# Reading an antibody interface on a barstar domain protein

An aspartate on a helix sits at the center of this site, with other acidic residues and several aromatic rings around it. The target is a bacterial barstar (barnase inhibitor) domain-containing protein, and the binder is an antibody Fv. All structures and binding effects described here are computed predictions, not measurements.

Target sequence: MNQTNSPERTLTIDGARIDGIADFYAEINRVFMAQEDWELGVSLDAVDDMLYGGYGAAQGNAPVRLRWLNAEHSRTRLDIAATRAHYLDKLARPDTFNHQHWLGVLHALEAGQGPTYFEQICQVIAGHPHFTLELA

Starting design: VH: QVQLQESGAGLVKPSETLSLTCGVAGGSLKGYAWSWIRQPPGKGLEWIGEILGTGAARYNPSLKSRVTISVDTSKSQFSLKLSSVTAADTAVYYCARRNLGSPKTRYFEYWGQGTLVTVSS VL: DIQMTQSPSILSASVGDRVTITCRASQSIGYKLAWYQQKPGKAPTLVIYDKKILQSGVPSRFSGTESGTEFTLTISSLQPDDFATYYCQQYDSFPFTFGQGTKLEIK

In silico complex, binder last:
Amino acid sequence: MNQTNSPERTLTIDGARIDGIADFYAEINRVFMAQEDWELGVSLDAVDDMLYGGYGAAQGNAPVRLRWLNAEHSRTRLDIAATRAHYLDKLARPDTFNHQHWLGVLHALEAGQGPTYFEQICQVIAGHPHFTLELA
Amino acid sequence: QVQLQESGAGLVKPSETLSLTCGVAGGSLKGYAWSWIRQPPGKGLEWIGEILGTGAARYNPSLKSRVTISVDTSKSQFSLKLSSVTAADTAVYYCARRNLGSPKTRYFEYWGQGTLVTVSS
Amino acid sequence: DIQMTQSPSILSASVGDRVTITCRASQSIGYKLAWYQQKPGKAPTLVIYDKKILQSGVPSRFSGTESGTEFTLTISSLQPDDFATYYCQQYDSFPFTFGQGTKLEIK
């Protein structure tokens, strides 16, 4: 039965490289897109599509262990302060972004009711069962 | 300048399988998601599902039990099969492309011309 | 599934009129809304994405705005080429869903 014996692949992202949201996408591109001649877009929708569809290093249906080394450093750098700054940037551009929506999202974050950017990344990964996230 | 062209039988009998192919010219299948979208006569649009160049597919839950989308990278084609059709499946069927890279899109900027499939005895 | 409710279903207007078409999402979708124009016998064509950004080649008389979960397509001075059916689409979550359409007819 080769289904139960399918080899698990390990992909490693280095949280020590991640000092903010832009660095997270740089690390994702470094690890997942090295064999592609294009780069992943800077959004969680792009990460979701990558993990769902399996292009770059995410290709295939075999189980993948995604090892996030130095995850506490990443968590700290993608915590409330970074998330707040991300939302404030959107609020500063109401002609581009839905002001009422992002104000509500910001208020939820400030009340301890909304996820940090680190948590949002983890939630996206958790939505893909063949990926197992390991925080180290 | 990518071009999308639907092809297949325009008449399908009830309970049979609707089968369509979208030919892709002028570009690679990689880096994009390839969708089927349908429009019953005089009605709105319904997203059926999509496939990536890798073969990974995602389907509208309302149709998931009856739909299969496939890709053949050697022929630069992707296909739709919809089983157990009824008159309700009569529609114009479009293939469409969305970008997975930069800029990342979940809206459709390239569409085929569409092909009418009629389900009738 | 996120339901997209368009209004009105049919809108009669004259060349030169300012018209407004509304699309309401059943839940928050942020900025992730597109508008399409469709002429009889043709595929839809993208007009606006990310709620208000004009696709290349679309005239500046088209604009998009929003309040909460309600999105508006405005044509500031209607031209003969603008009589068509318009659809909104959300792309915040799967499955992608479309409004039922607004047919813009010549009065």

Numbering is sequential along each chain, and heavy-chain and light-chain residues belong to the binder. Initially, heavy-chain Arg58, Arg98, Lys104 and Arg106 form salt bridges with target Asp49, while the light chain meets the target from Asp95 to Trp102.

## Heavy-chain CDR-H3 beside the acidic helix

The first variant is heavy-chain p.Leu100Asp, replacing a leucine that rests against target Trp38, Asp49 and Tyr55. The calculation disfavors it, so the starting design remains the running best. No reliable bound arrangement emerges. A carboxylate probably fits poorly between aromatic rings and next to another negative charge.

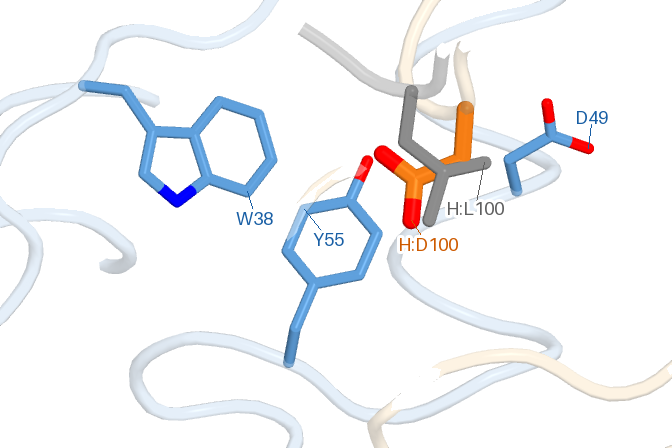
Heavy-chain p.Leu100Asp is overlaid on the earlier pose, with the old side chain gray, the new one orange, and target Trp38, Asp49 and Tyr55 blue. Here and below, any dashes link polar atoms that lie close in one sampled model; some don't hold up in repeat predictions, and the text doesn't count them.

Heavy-chain p.Ser102Ala removes the hydroxyl from a serine that only grazes target Glu39 and Gly41. This variant is favored and becomes the running best. Alanine just brushes target Gly41 and Ser43. Elsewhere, heavy-chain Arg106 gains a hydrogen bond to the target Asp45 backbone and light-chain Tyr31 meets target Asn98, while heavy-chain Lys104 and light-chain Lys52 lose some contacts. The loop may settle differently, but no contact clearly explains the gain.

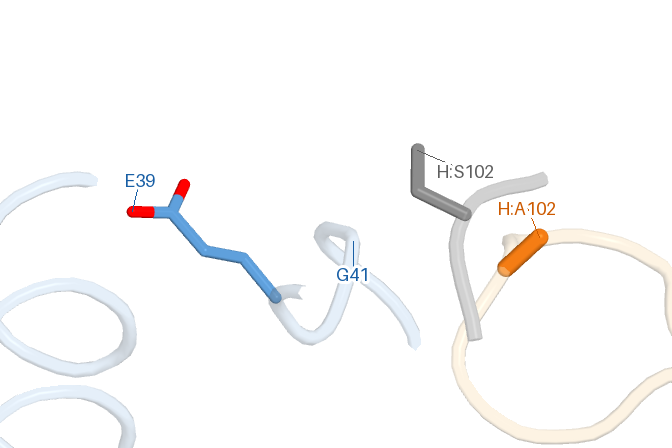
Heavy-chain p.Ser102Ala is shown with target Glu39 and Gly41.

On this new background, heavy-chain p.Leu100Asp again replaces the leucine lying against target Trp38, Asp49 and Tyr55. It is strongly disfavored, and leucine stays. The complex again has no dependable pose, consistent with a need for nonpolar packing here.

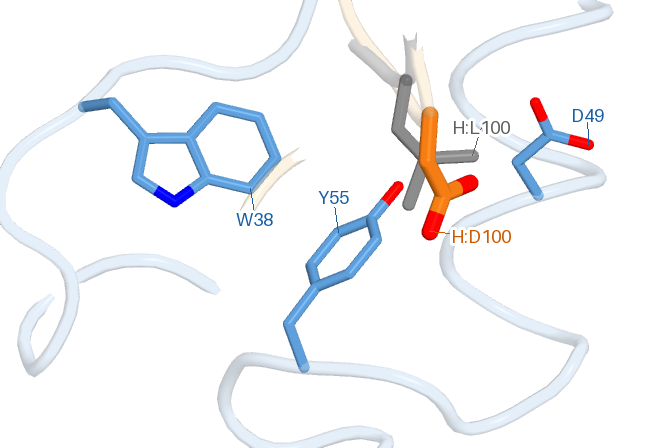
Heavy-chain p.Leu100Asp appears among target Trp38, Asp49 and Tyr55.

Heavy-chain p.Pro103Gly changes a proline that has no lasting contact with the target. The calculation is essentially indifferent, and proline is kept. Glycine makes no stable contact either. Since glycine allows much more backbone freedom, proline's rigidity seems dispensable here.

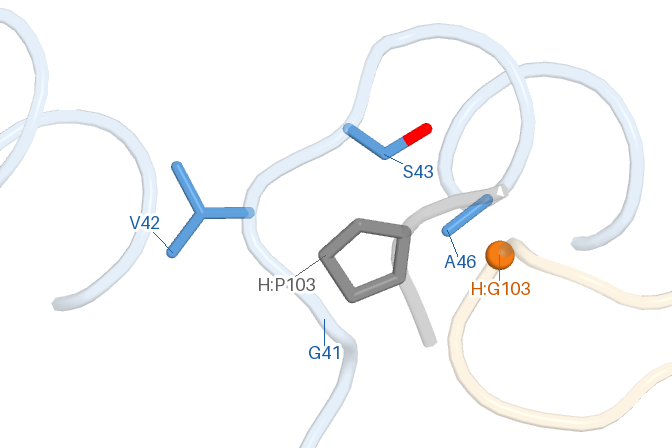
Heavy-chain p.Pro103Gly is drawn with target Gly41, Val42, Ser43 and Ala46.

## Light-chain CDR-L2 and the facing target loop

Light-chain p.Lys52Ser shortens a lysine that hydrogen-bonds to the backbone of target Pro94 and leans on target Asp95. The variant is neither favored nor disfavored and is not carried forward. Serine has no persistent target contact, which suggests that the lysine's interactions contribute little.

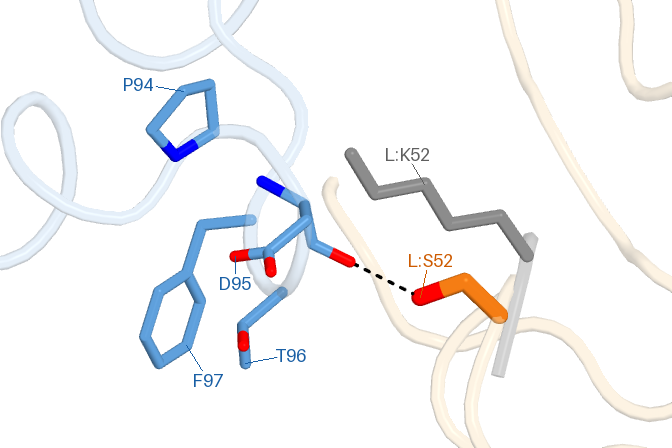
Light-chain p.Lys52Ser is shown with target Pro94, Asp95, Thr96 and Phe97.

Next door, light-chain p.Ile53Lys puts a charge in place of an isoleucine packed against target Thr96. The result is about level with the running best, which keeps isoleucine. Lysine only skims that threonine, so close packing here appears optional.

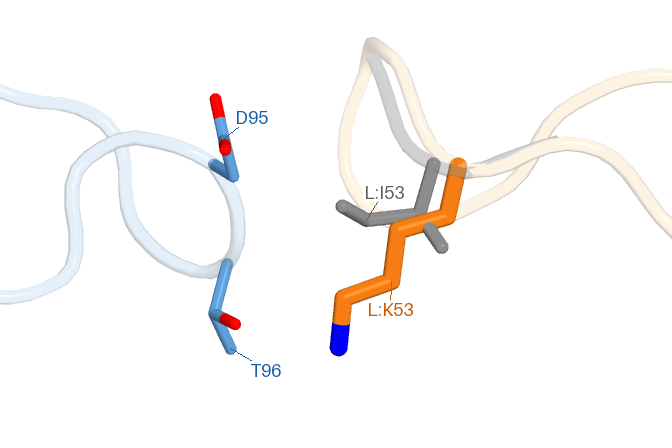
Light-chain p.Ile53Lys appears beside target Asp95 and Thr96.

## The charges around target Asp49

In CDR-H3, heavy-chain p.Arg106Tyr replaces an arginine that forms salt bridges with target Asp45, Asp48 and Asp49. The arginine also lies against Asp45 and hydrogen-bonds to its backbone. The calculation strongly disfavors the mutation, and it is dropped. The variant cannot be placed with confidence, plausibly because a neutral ring cannot replace a positive group shared among clustered carboxylates.

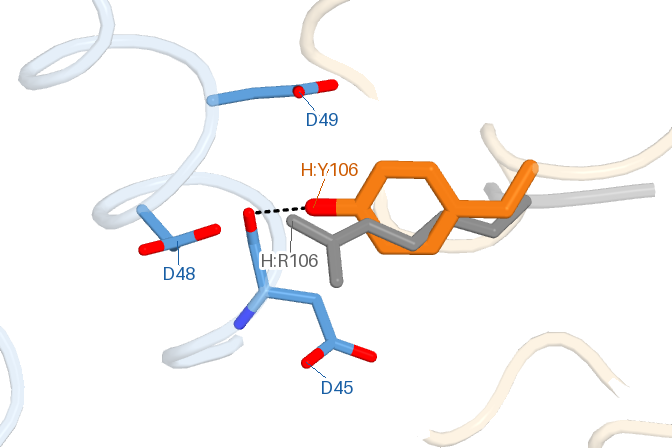
Heavy-chain p.Arg106Tyr is drawn with target Asp45, Asp48 and Asp49.

Heavy-chain p.Glu50Lys reverses the charge of a CDR-H2 glutamate that sits close to the similarly negative target Asp49. It is disfavored, so glutamate remains. Lysine does form a salt bridge with that aspartate, and the contacts alone do not explain the result. Light-chain Tyr31 loses touch with target Asn98, but that also happens in neutral variants. One possibility is that the glutamate balances the binder's nearby arginines, whereas lysine crowds them with more positive charge.

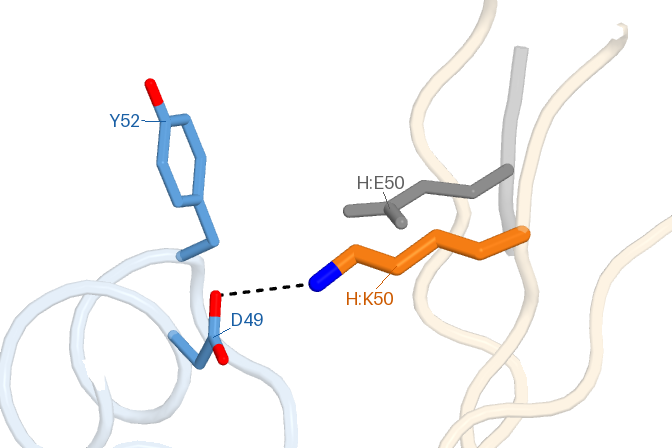
Heavy-chain p.Glu50Lys is shown with target Asp49 and Tyr52.

## Heavy-chain CDR-H2 and the target's glycine pair

Heavy-chain p.Thr54Gly removes a side chain that hydrogen-bonds to the target Gly53 backbone and contacts target Gly54, Tyr55 and Gln59. The calculation favors it, and it joins heavy-chain p.Ser102Ala in the running best. The new glycine uses its own backbone to hydrogen-bond with the backbone of target Gly54 and with target Gln59. Losing the branched side chain probably lets the main chains approach more closely.

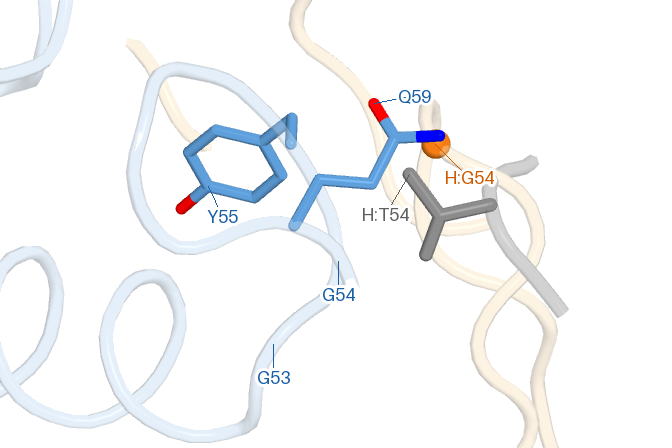
Heavy-chain p.Thr54Gly appears with target Gly53, Gly54, Tyr55 and Gln59.

## Heavy-chain CDR-H3 along target Gly41 to Asp49

Heavy-chain p.Arg106Tyr is now made in the updated running best, where arginine still rests on target Asp45 and pairs with Asp45, Asp48 and Asp49. The variant is disfavored by a wide margin, and arginine is retained. Once more there is no trustworthy pose, suggesting that the CDR-H2 change does not relieve the need for this charge.

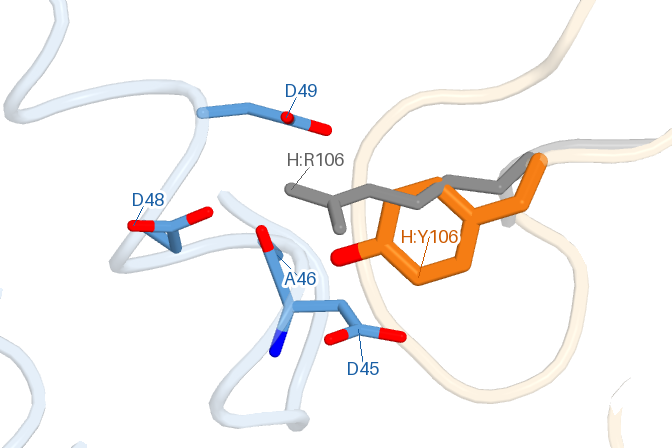
Heavy-chain p.Arg106Tyr is overlaid on the earlier pose with target Asp45, Ala46, Asp48 and Asp49.

Heavy-chain p.Lys104Tyr replaces a lysine that, in the running best, hydrogen-bonds to the target Thr96 backbone and lies against target Phe97. Favored by the calculation, this variant becomes the running best. Tyrosine covers target Ser43, Asp45, Ala46 and Asp49, with hydrogen bonds to Asp49 and the Asp45 backbone. Heavy-chain Gly101 also gains a main-chain hydrogen bond with target Gly41, although heavy-chain Arg106 loses its salt bridge to target Asp45.

The lysine has already left its initial partner, target Asp49, so its charge is probably expendable, and a ring that both packs and hydrogen-bonds may use the space better. Exchanging a basic residue for tyrosine can thus have opposite effects at nearby positions.

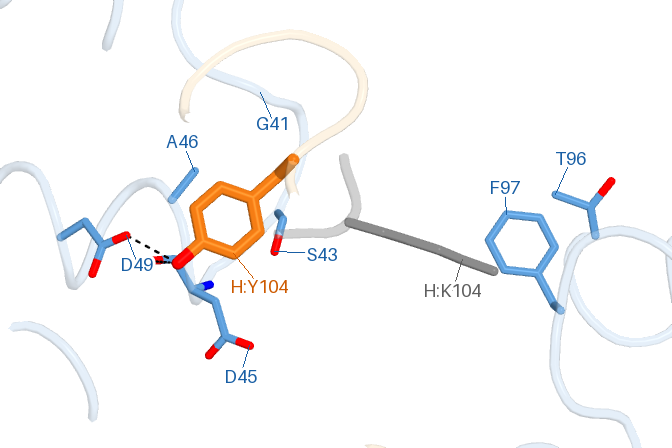
Heavy-chain p.Lys104Tyr is drawn with target Gly41, Ser43, Asp45, Ala46, Asp49, Thr96 and Phe97.

Heavy-chain p.Ala102Ser restores the starting residue where alanine lightly touches target Gly41. The calculation shows no clear preference, so alanine stays. Serine grazes target Gly41 and Val42, and the bond between heavy-chain Gly101 and target Gly41 disappears. Alanine's earlier advantage may therefore depend on the surrounding sequence.

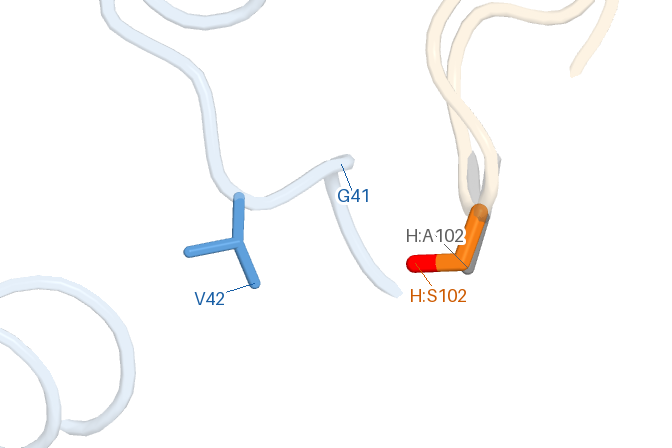
Heavy-chain p.Ala102Ser is shown with target Gly41 and Val42.

## CDR-L2 and CDR-H2 on the flanks

Light-chain p.Lys52Ser now replaces a lysine that merely brushes target Asn98 and Gln100. The prediction is essentially unchanged, and the running best stands. Serine keeps only a faint contact with that asparagine, again suggesting a minor role for this position.

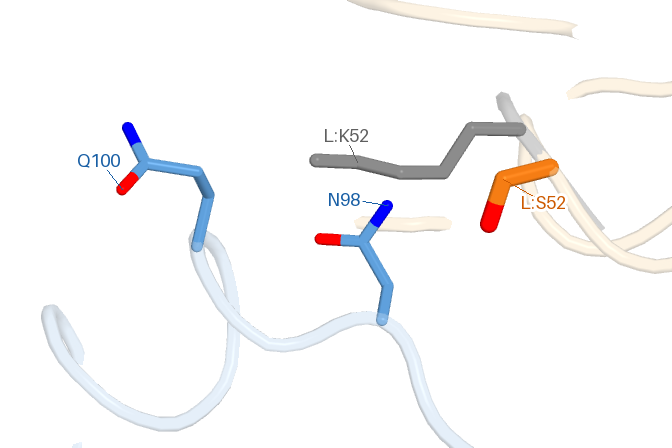
Light-chain p.Lys52Ser appears with target Asn98 and Gln100.

Heavy-chain p.Ala56His enlarges an alanine that scarcely reaches target Tyr52, Gly53 and Gly54. Neither residue is clearly favored, and alanine is kept. Histidine settles against target Tyr52 and Gly53, but hydrogen bonds are lost from heavy-chain Gly54 to target Gln59 and from heavy-chain Gly101 to target Gly41. The gains and losses may cancel.

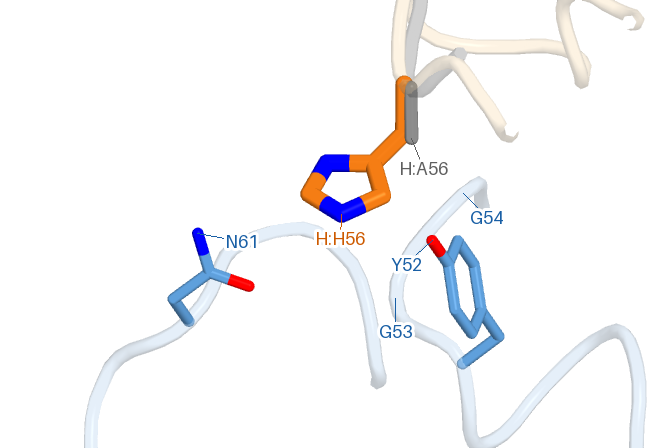
Heavy-chain p.Ala56His is drawn with target Tyr52, Gly53, Gly54 and Asn61.

## The whole interface

The overall best design carries heavy-chain p.Thr54Gly/p.Ser102Ala/p.Lys104Tyr. The calculation strongly favors it over the start and predicts its interface with confidence.

Final design: VH: QVQLQESGAGLVKPSETLSLTCGVAGGSLKGYAWSWIRQPPGKGLEWIGEILGGGAARYNPSLKSRVTISVDTSKSQFSLKLSSVTAADTAVYYCARRNLGAPYTRYFEYWGQGTLVTVSS VL: DIQMTQSPSILSASVGDRVTITCRASQSIGYKLAWYQQKPGKAPTLVIYDKKILQSGVPSRFSGTESGTEFTLTISSLQPDDFATYYCQQYDSFPFTFGQGTKLEIK

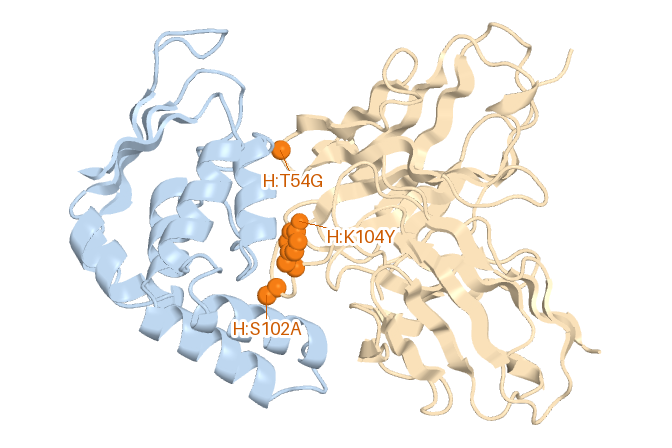
The final complex shows the target in pale blue and the binder in pale orange, with side chains that differ from the start as orange spheres.

The predictions favor a binder that meets the acidic helix with well-placed positive charges. Heavy-chain Arg106 pairs with target Asp48 and Asp49. Heavy-chain Arg58 and Arg98 also reach Asp49, and light-chain Lys32 reaches target Asp45, though no variant tests these three.

Around those charges, the calculation prefers nonpolar leucine at heavy-chain 100 against target Trp38 and Tyr55, tyrosine at heavy-chain 104 along the helix, and glycine at heavy-chain 54 for backbone pairing. Heavy-chain 102 accepts either small residue, with alanine ahead in one background. Heavy-chain 56 and 103 and light-chain 52 and 53 tolerate the mutations tried.

The predictions argue against aspartate at heavy-chain 100, tyrosine at heavy-chain 106 and lysine at heavy-chain 50, where even a new salt bridge to this acidic surface accompanies weaker predicted binding.